A surface that mixes exposed aliphatic side chains, charged helical residues and open loop backbone poses a compound problem: a binder must cover the nonpolar parts while finding partners for the polar groups it takes out of water. Such a site, on a DUF1488 family protein from Rhodoferax, was the target of a 125-residue nanobody. All structures and binding outcomes here were computed, and none has experimental support.

Target: MTDLAIENIRIDAEIGDGVLFTTDVHGVSLRFFVSRQTLGDLERSFLADNHDMLASFERQRDKVKRAVLTTLKFGTSHNITFLQADFFH

Starting nanobody: QVQLQESGGGLVQPGSSLRLSCAASGFTFEGYFMHWVRQAPGKGPEWVSIISGRNGLANYATSVKGRFSISRDNPSKTLYLQMNSLRPEDSAVYYCARLAFYLSSGTWYYEIDYRGQGTQVTVSS

In silico complex, binder last:
Amino acid sequence: MTDLAIENIRIDAEIGDGVLFTTDVHGVSLRFFVSRQTLGDLERSFLADNHDMLASFERQRDKVKRAVLTTLKFGTSHNITFLQADFFH
Amino acid sequence: QVQLQESGGGLVQPGSSLRLSCAASGFTFEGYFMHWVRQAPGKGPEWVSIISGRNGLANYATSVKGRFSISRDNPSKTLYLQMNSLRPEDSAVYYCARLAFYLSSGTWYYEIDYRGQGTQVTVSS
């Protein structure tokens, strides 16, 4: 049994309007993205700036982990996995 | 009825190469990270290599990096381990293993949920 963690949380406008992060599986780094809109919709909240967006991400870490788990069950073929709203329930 | 069946082991001299195969059935092979682990007599299990499902990203234990190569053929549901420059310390039973991911009480982790019966590799001078 090996613990997974959300790592390398950052914002990169070239990728999109949202939060990037990674998780490591025995040195294989998986990359994920969740949009500002998705984070806001999940909380029914307007996220006005990057500070609000990162705070929302931190409040919703458990939901993000569940969405990642859903994508891992389907497998990925992309460099970055975009967590779509339907992965959150 | 997940099944994993390893083959390709044998008795070889140091410096030899072997290619292990693992035939998978009973699950959506391409969706799973796959693992090679080995166990020598009187020792605990040692992970050897890992490969992701569809995009084929791989990593290796430091002891085998540069000598071993993991690969998969998703259409034939087969996992491979190419072992080059074999050493006596590589002698072990080699297992093909499937990884599963879990979230329980806020703890996010992975572990092996299935493995095969193994194939013996013996490297002897």

Residues are numbered sequentially along each chain, not by an antibody scheme. At the start, binder Phe33, Ile50, Phe101 and Tyr110 surrounded target Val25, while binder His35, Trp47 and Asn59 met target His26. CDR3 also paired with the backbone of the target's N-terminal segment. Each round made one or two swaps in the parent, the best design up to that point.

The first round combined Gly31Phe and Phe33Trp in CDR1, and predicted binding strength was lower than the parent's. Gly31 had only grazed target Leu72, whereas Phe33 had rested on target Val25 and Leu30. The variant could not be placed reliably. Added bulk may have crowded the interface, but neither swap could be blamed alone.

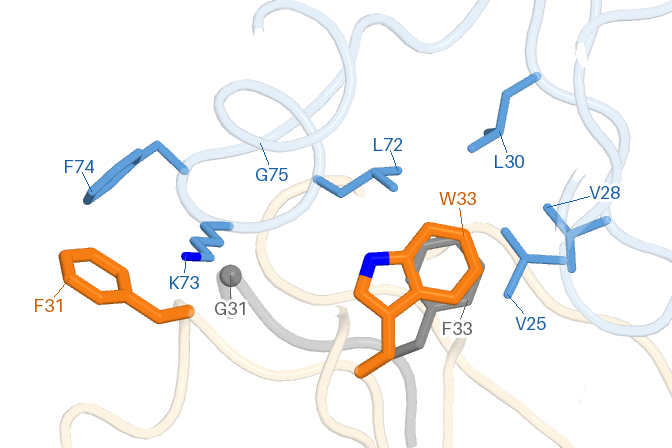
Gly31Phe and Phe33Trp, with old side chains gray, new ones orange, and target residues including Val25, Leu30 and Leu72 blue. These views use one predicted model apiece and draw its polar contacts as dashes; the text goes by what most predictions agree on, which may be fewer bonds.

In silico, Arg54Lys in CDR2 left affinity about the same. Arginine had lain against target Gly75, and lysine lay against Ser77 instead. One long cation apparently served this loop as well as another, and the parent was kept.

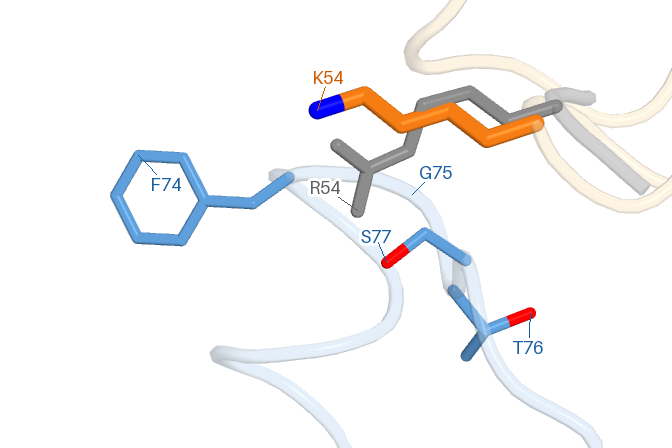
Arg54Lys beside target Phe74, Gly75, Thr76 and Ser77.

Tyr110Leu in CDR3 left the modelled hold on the target far looser. Tyrosine had covered target Thr2, Leu4 and Val25, paired backbones with Thr2, and hydrogen-bonded to the backbone of His26. No dependable complex emerged with leucine, suggesting that hydrophobicity alone could not replace the reach of the ring and its hydroxyl.

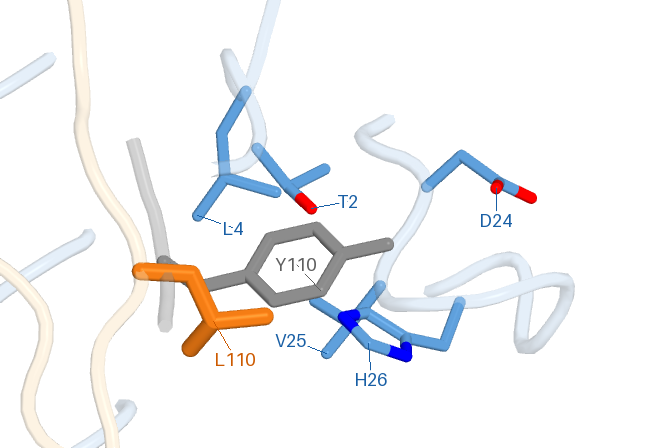
Tyr110Leu among target Thr2, Leu4, Val25 and His26.

Phe33Ile, paired with Asn55His in CDR2, gave a looser predicted binder than the parent. The swaps removed the aromatic ring from target Val25 and Leu30 and enlarged a residue that had skimmed target Thr76, Ser77 and His78. The new binding geometry was uncertain, and the two effects could not be separated.

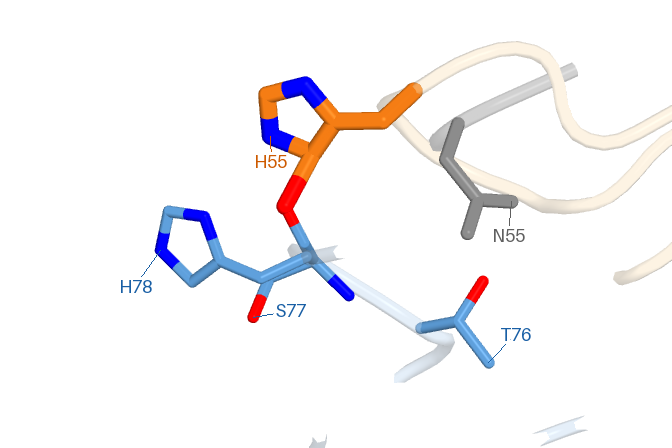
Asn55His near target Thr76, Ser77 and His78.

Tyr110Asn rendered the binder far less sticky in the model, which offered no trustworthy arrangement of the complex. Asparagine can form hydrogen bonds, but it was probably too short and polar to cover target Leu4 and Val25 while reaching His26 as tyrosine had.

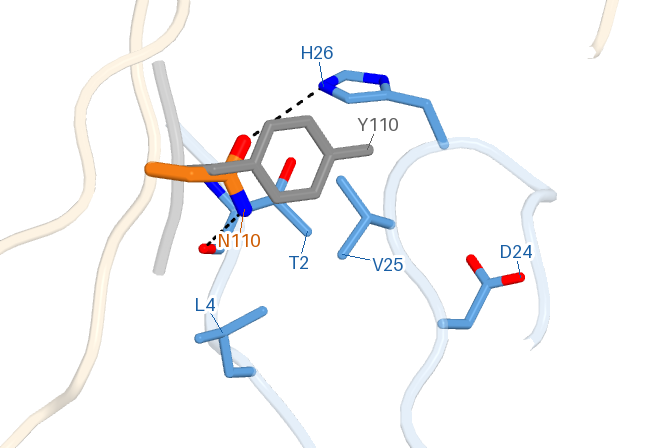
Tyr110Asn with target Thr2, Leu4, Val25 and His26.

With Gly31Asn in CDR1 and Ser52Thr in CDR2, computed binding strength rose above the parent's. Where glycine had offered almost no contact, Asn31 hydrogen-bonded to the backbone of target Lys73 and lay against Phe74 and Gly75. Thr52 brushed target Val28 and Leu30, whereas serine had lacked a steady partner. An amide suits exposed loop backbone, although the gain could be credited only to the pair. Both swaps were carried forward.

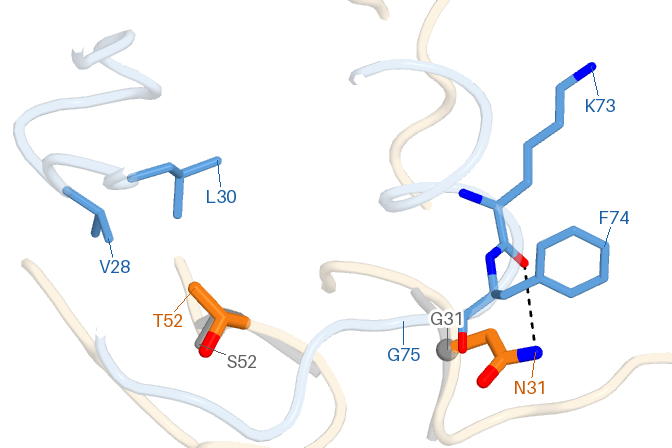
Gly31Asn and Ser52Thr with target Val28, Leu30, Lys73, Phe74 and Gly75.

Leu103Tyr in CDR3 was predicted to raise affinity. Leucine had leaned on target Lys65 and Arg66. Tyrosine kept both contacts, extended along the helix to Asp62 and Leu69, and hydrogen-bonded to Asp62. A ring can lie on the hydrocarbon stems of basic residues while presenting a hydroxyl to a carboxylate, which presumably outweighed the loss of a backbone hydrogen bond from binder Gly106 to target Lys65. This variant became the parent.

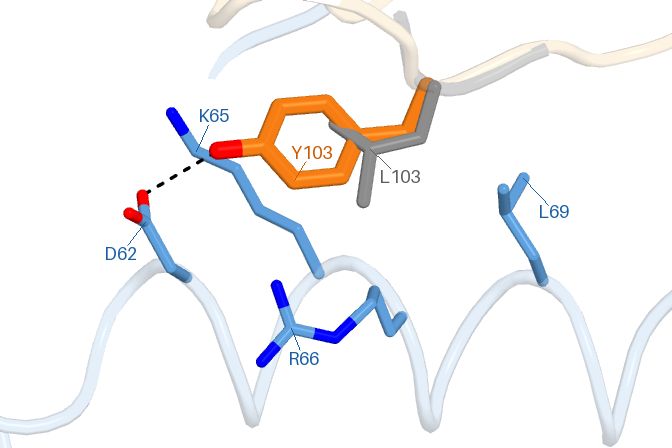
Leu103Tyr beside target Asp62, Lys65, Arg66 and Leu69.

His35Arg in CDR1 and Asn59Asp in CDR2 together left the predicted grip far looser. His35 had touched target His26, while Asn59 had hydrogen-bonded to that residue's backbone and contacted Gly27. The variant found no reliable placement. Two new charges may have been costly to bury, and aspartate lacks the amide's hydrogen-bond donor.

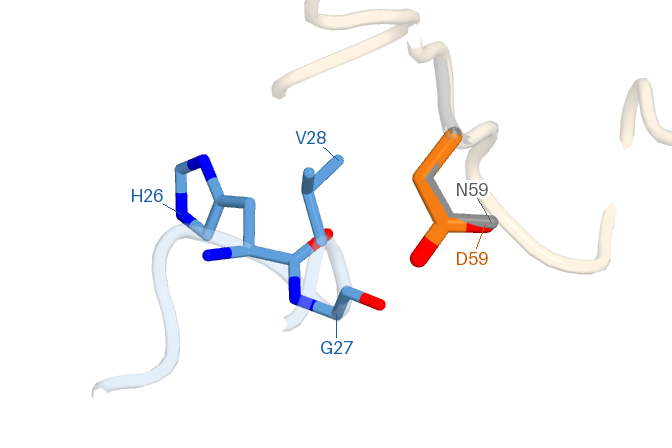
Asn59Asp, with the variant laid onto the parent's pose, near target His26, Gly27 and Val28.

Thr52His produced a looser binder in the calculation. Histidine exchanged threonine's faint contacts with target Val28 and Leu30 for packing and a hydrogen bond at Thr76. Nearby, binder Phe33 gained target Val28 but lost Leu72, and binder Arg54 lost its hydrogen bond to the backbone of target Phe74. The larger residue seemed to win its contact at its neighbours' expense.

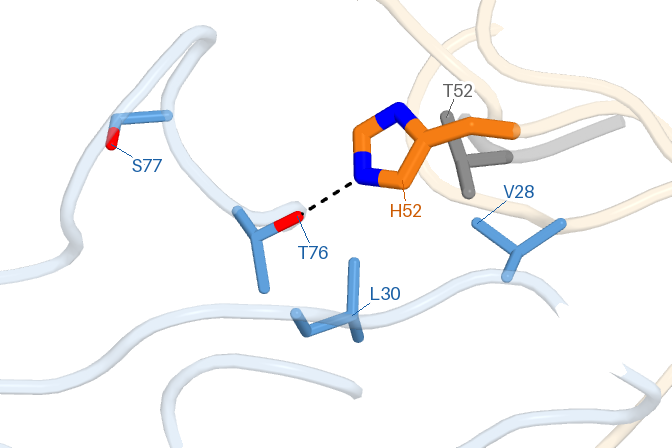
Thr52His among target Val28, Leu30, Thr76 and Ser77.

Thr52Ile, with Tyr109Phe in CDR3, made the modelled binder far less sticky. Isoleucine brushed target Val28 and Leu30 much as threonine had, along with Thr76, and either ring at position 109 sat on target Met1. Each swap removed a hydroxyl, but the contacts did not explain so large a loss.

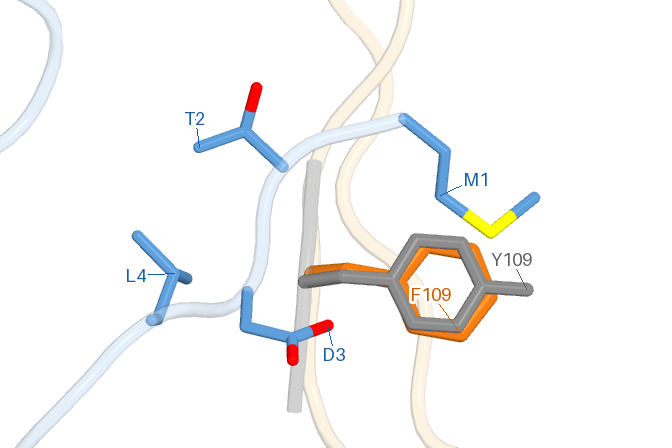
Tyr109Phe beside target Met1, Thr2, Asp3 and Leu4.

For Trp108Leu in CDR3, predicted binding strength was higher than for the parent. Leucine preserved the backbone pairing with target Leu4 and the packing on Leu4, Lys65 and Val68, giving up Ala5, Ile6 and Thr23 while gaining Leu69. Backbone hydrogen bonds formed from binder Asn31 to target Gly75 and from binder Gly106 to target Lys65, and binder Arg54 reached target Ser77. Packing was lost between binder Phe33 and target Leu72, and between binder Tyr103 and target Asp62. The smaller side chain may have let the whole interface settle better, and it was carried forward.

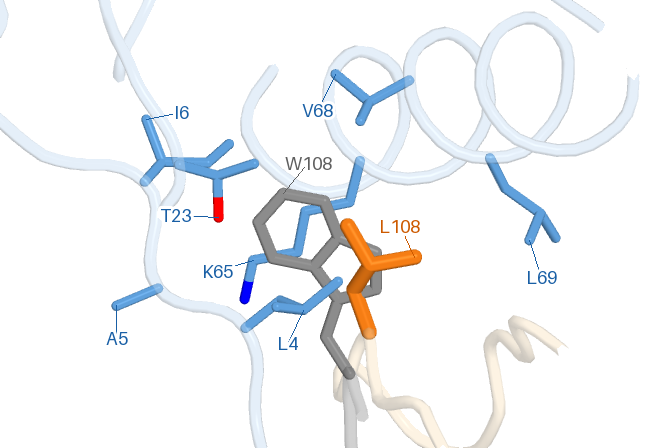
Trp108Leu among target Leu4, Ala5, Ile6, Thr23, Lys65, Val68 and Leu69.

Glu30Arg in CDR1 had no clear effect on computed affinity. Glutamate had skirted target Phe74 and Gly75, and arginine skirted only Gly75. The position was probably too peripheral for charge reversal to matter, and the parent stood.

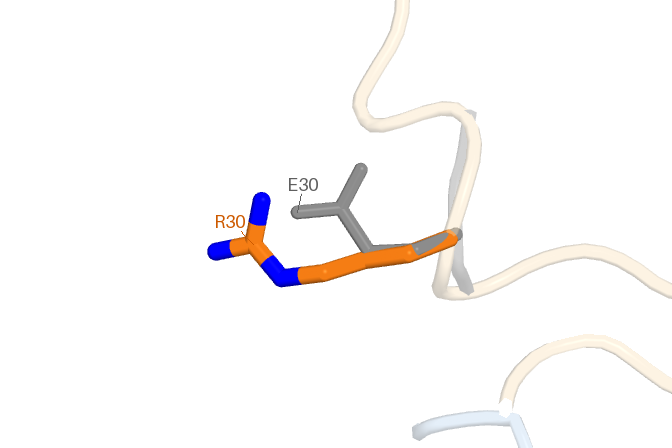
Glu30Arg, with no target residue near enough to be drawn.

Leu99Phe and Gly106Arg, both in CDR3, loosened the predicted hold. Leu99 had scarcely reached target Val25, whereas phenylalanine met His26. Arg106 kept the backbone hydrogen bond to target Lys65 and added a salt bridge with Asp62. However, target Gly75 lost its backbone bond to binder Asn31 and its packing with binder Arg54, so the local gains may have unseated the other side of the interface.

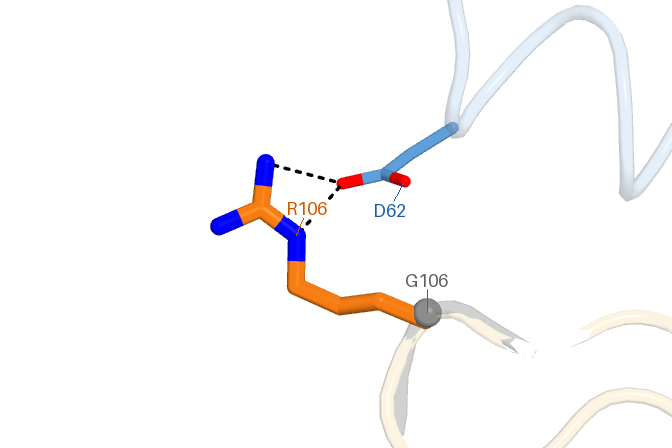
Gly106Arg with target Asp62.

Arg54Lys, tried again in the current parent, gave about as tight a predicted binder. Lysine retained the hydrogen bonds to the backbone of target Phe74 and Gly75 and the contact with Ser77, losing only the packing on Gly75. The two cations again appeared interchangeable, and arginine stayed.

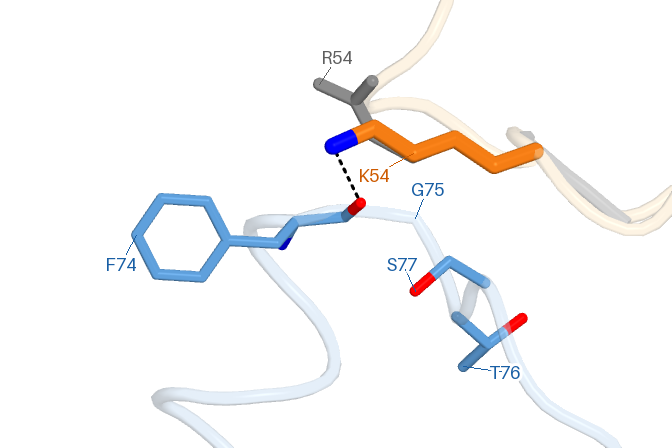
Arg54Lys alongside target Phe74, Gly75, Thr76 and Ser77.

Tyr110Arg rendered the binder far less sticky in silico. In this parent, tyrosine had spanned target Thr2, Leu4, Val25 and His26, and its replacement yielded no credible complex. Arginine had the length, but a flexible, charged chain was presumably a poor cover for this largely nonpolar patch.

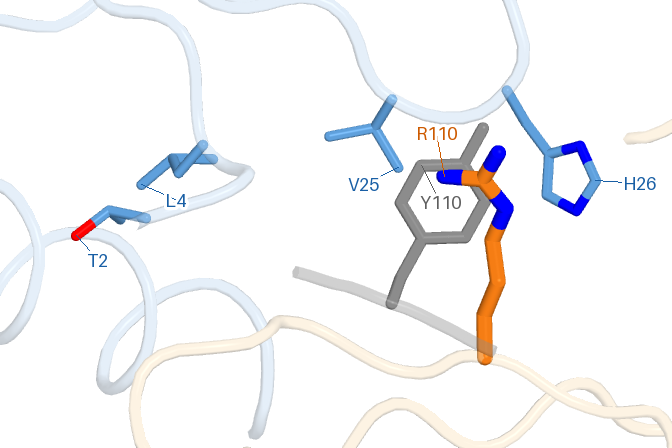
Tyr110Arg among target Thr2, Leu4, Val25 and His26.

With Tyr103His and Tyr110Glu, modelled binding strength fell below the parent's. His103 reproduced tyrosine's contacts with target Asp62, Lys65 and Arg66. Glu110 kept those with target Thr2 and Leu4 and hydrogen-bonded to His26, but no longer packed against Val25 or His26. Backbone bonds from binder Asn31 and Asn55 to target Gly75 and Thr76, respectively, also disappeared. Poorer coverage of Val25 was a plausible cost, though neither swap was tested alone.

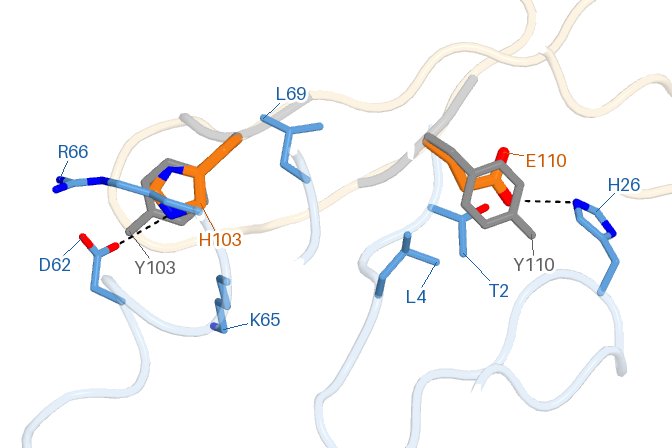
Tyr103His and Tyr110Glu with target Thr2, Leu4, His26, Asp62, Lys65 and Arg66.

Thr107Lys in CDR3 was predicted to lower affinity. Threonine had sat against target Asp3, which lysine hardly reached despite its complementary charge, and binder Asn31 lost its backbone bond to target Gly75. A compact contact was apparently worth more here than a possible attraction between mobile charges.

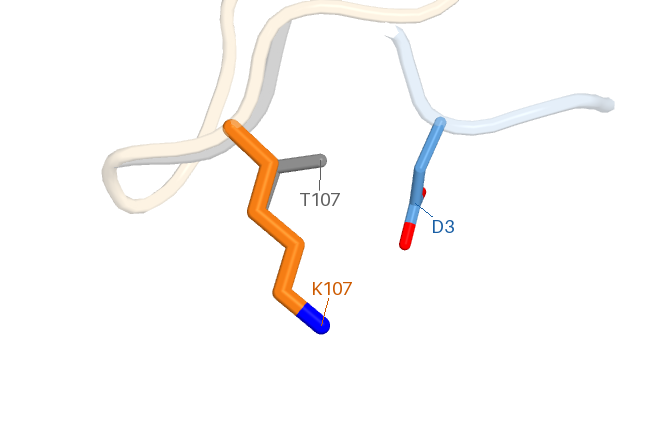
Thr107Lys beside target Asp3.

The best design of the series carried Gly31Asn, Ser52Thr, Leu103Tyr and Trp108Leu. It was predicted to bind far better than the start, through a confidently modelled interface.

Its sequence: QVQLQESGGGLVQPGSSLRLSCAASGFTFENYFMHWVRQAPGKGPEWVSIITGRNGLANYATSVKGRFSISRDNPSKTLYLQMNSLRPEDSAVYYCARLAFYYSSGTLYYEIDYRGQGTQVTVSS

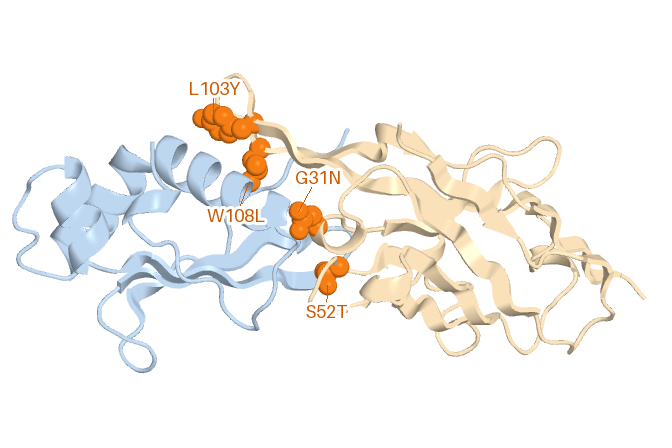
The whole final complex, with the target pale blue, the binder pale orange, and side chains that differ from the start as orange spheres.

Overall, the predictions favored nonpolar cover over target Leu4, Val25 and Leu30, supplied by binder Phe33, Ile50, Phe101 and Tyr110, with His35, Trp47 and Asn59 around target His26. Every variant that replaced Tyr110 fared worse. Binder positions 108 and 110 paired with the target's N-terminal backbone, and against the target helix the models preferred leucine to tryptophan at 108 and tyrosine to leucine at 103. The target loop from Phe74 to His78 was held largely through its backbone, by binder Asn31, Gly53, Asn55 and either arginine or lysine at 54.

The predictions also favored compact threonines at binder positions 52 and 107, and tolerated either charge at 30. They argued against histidine at 52, lysine at 107 and, on the evidence of paired swaps only, added bulk at 31 and 33 or new charges around target His26. An extra hydrogen bond or salt bridge brought no predicted benefit when existing bonds to the backbone of target Phe74 or Gly75 were lost with it.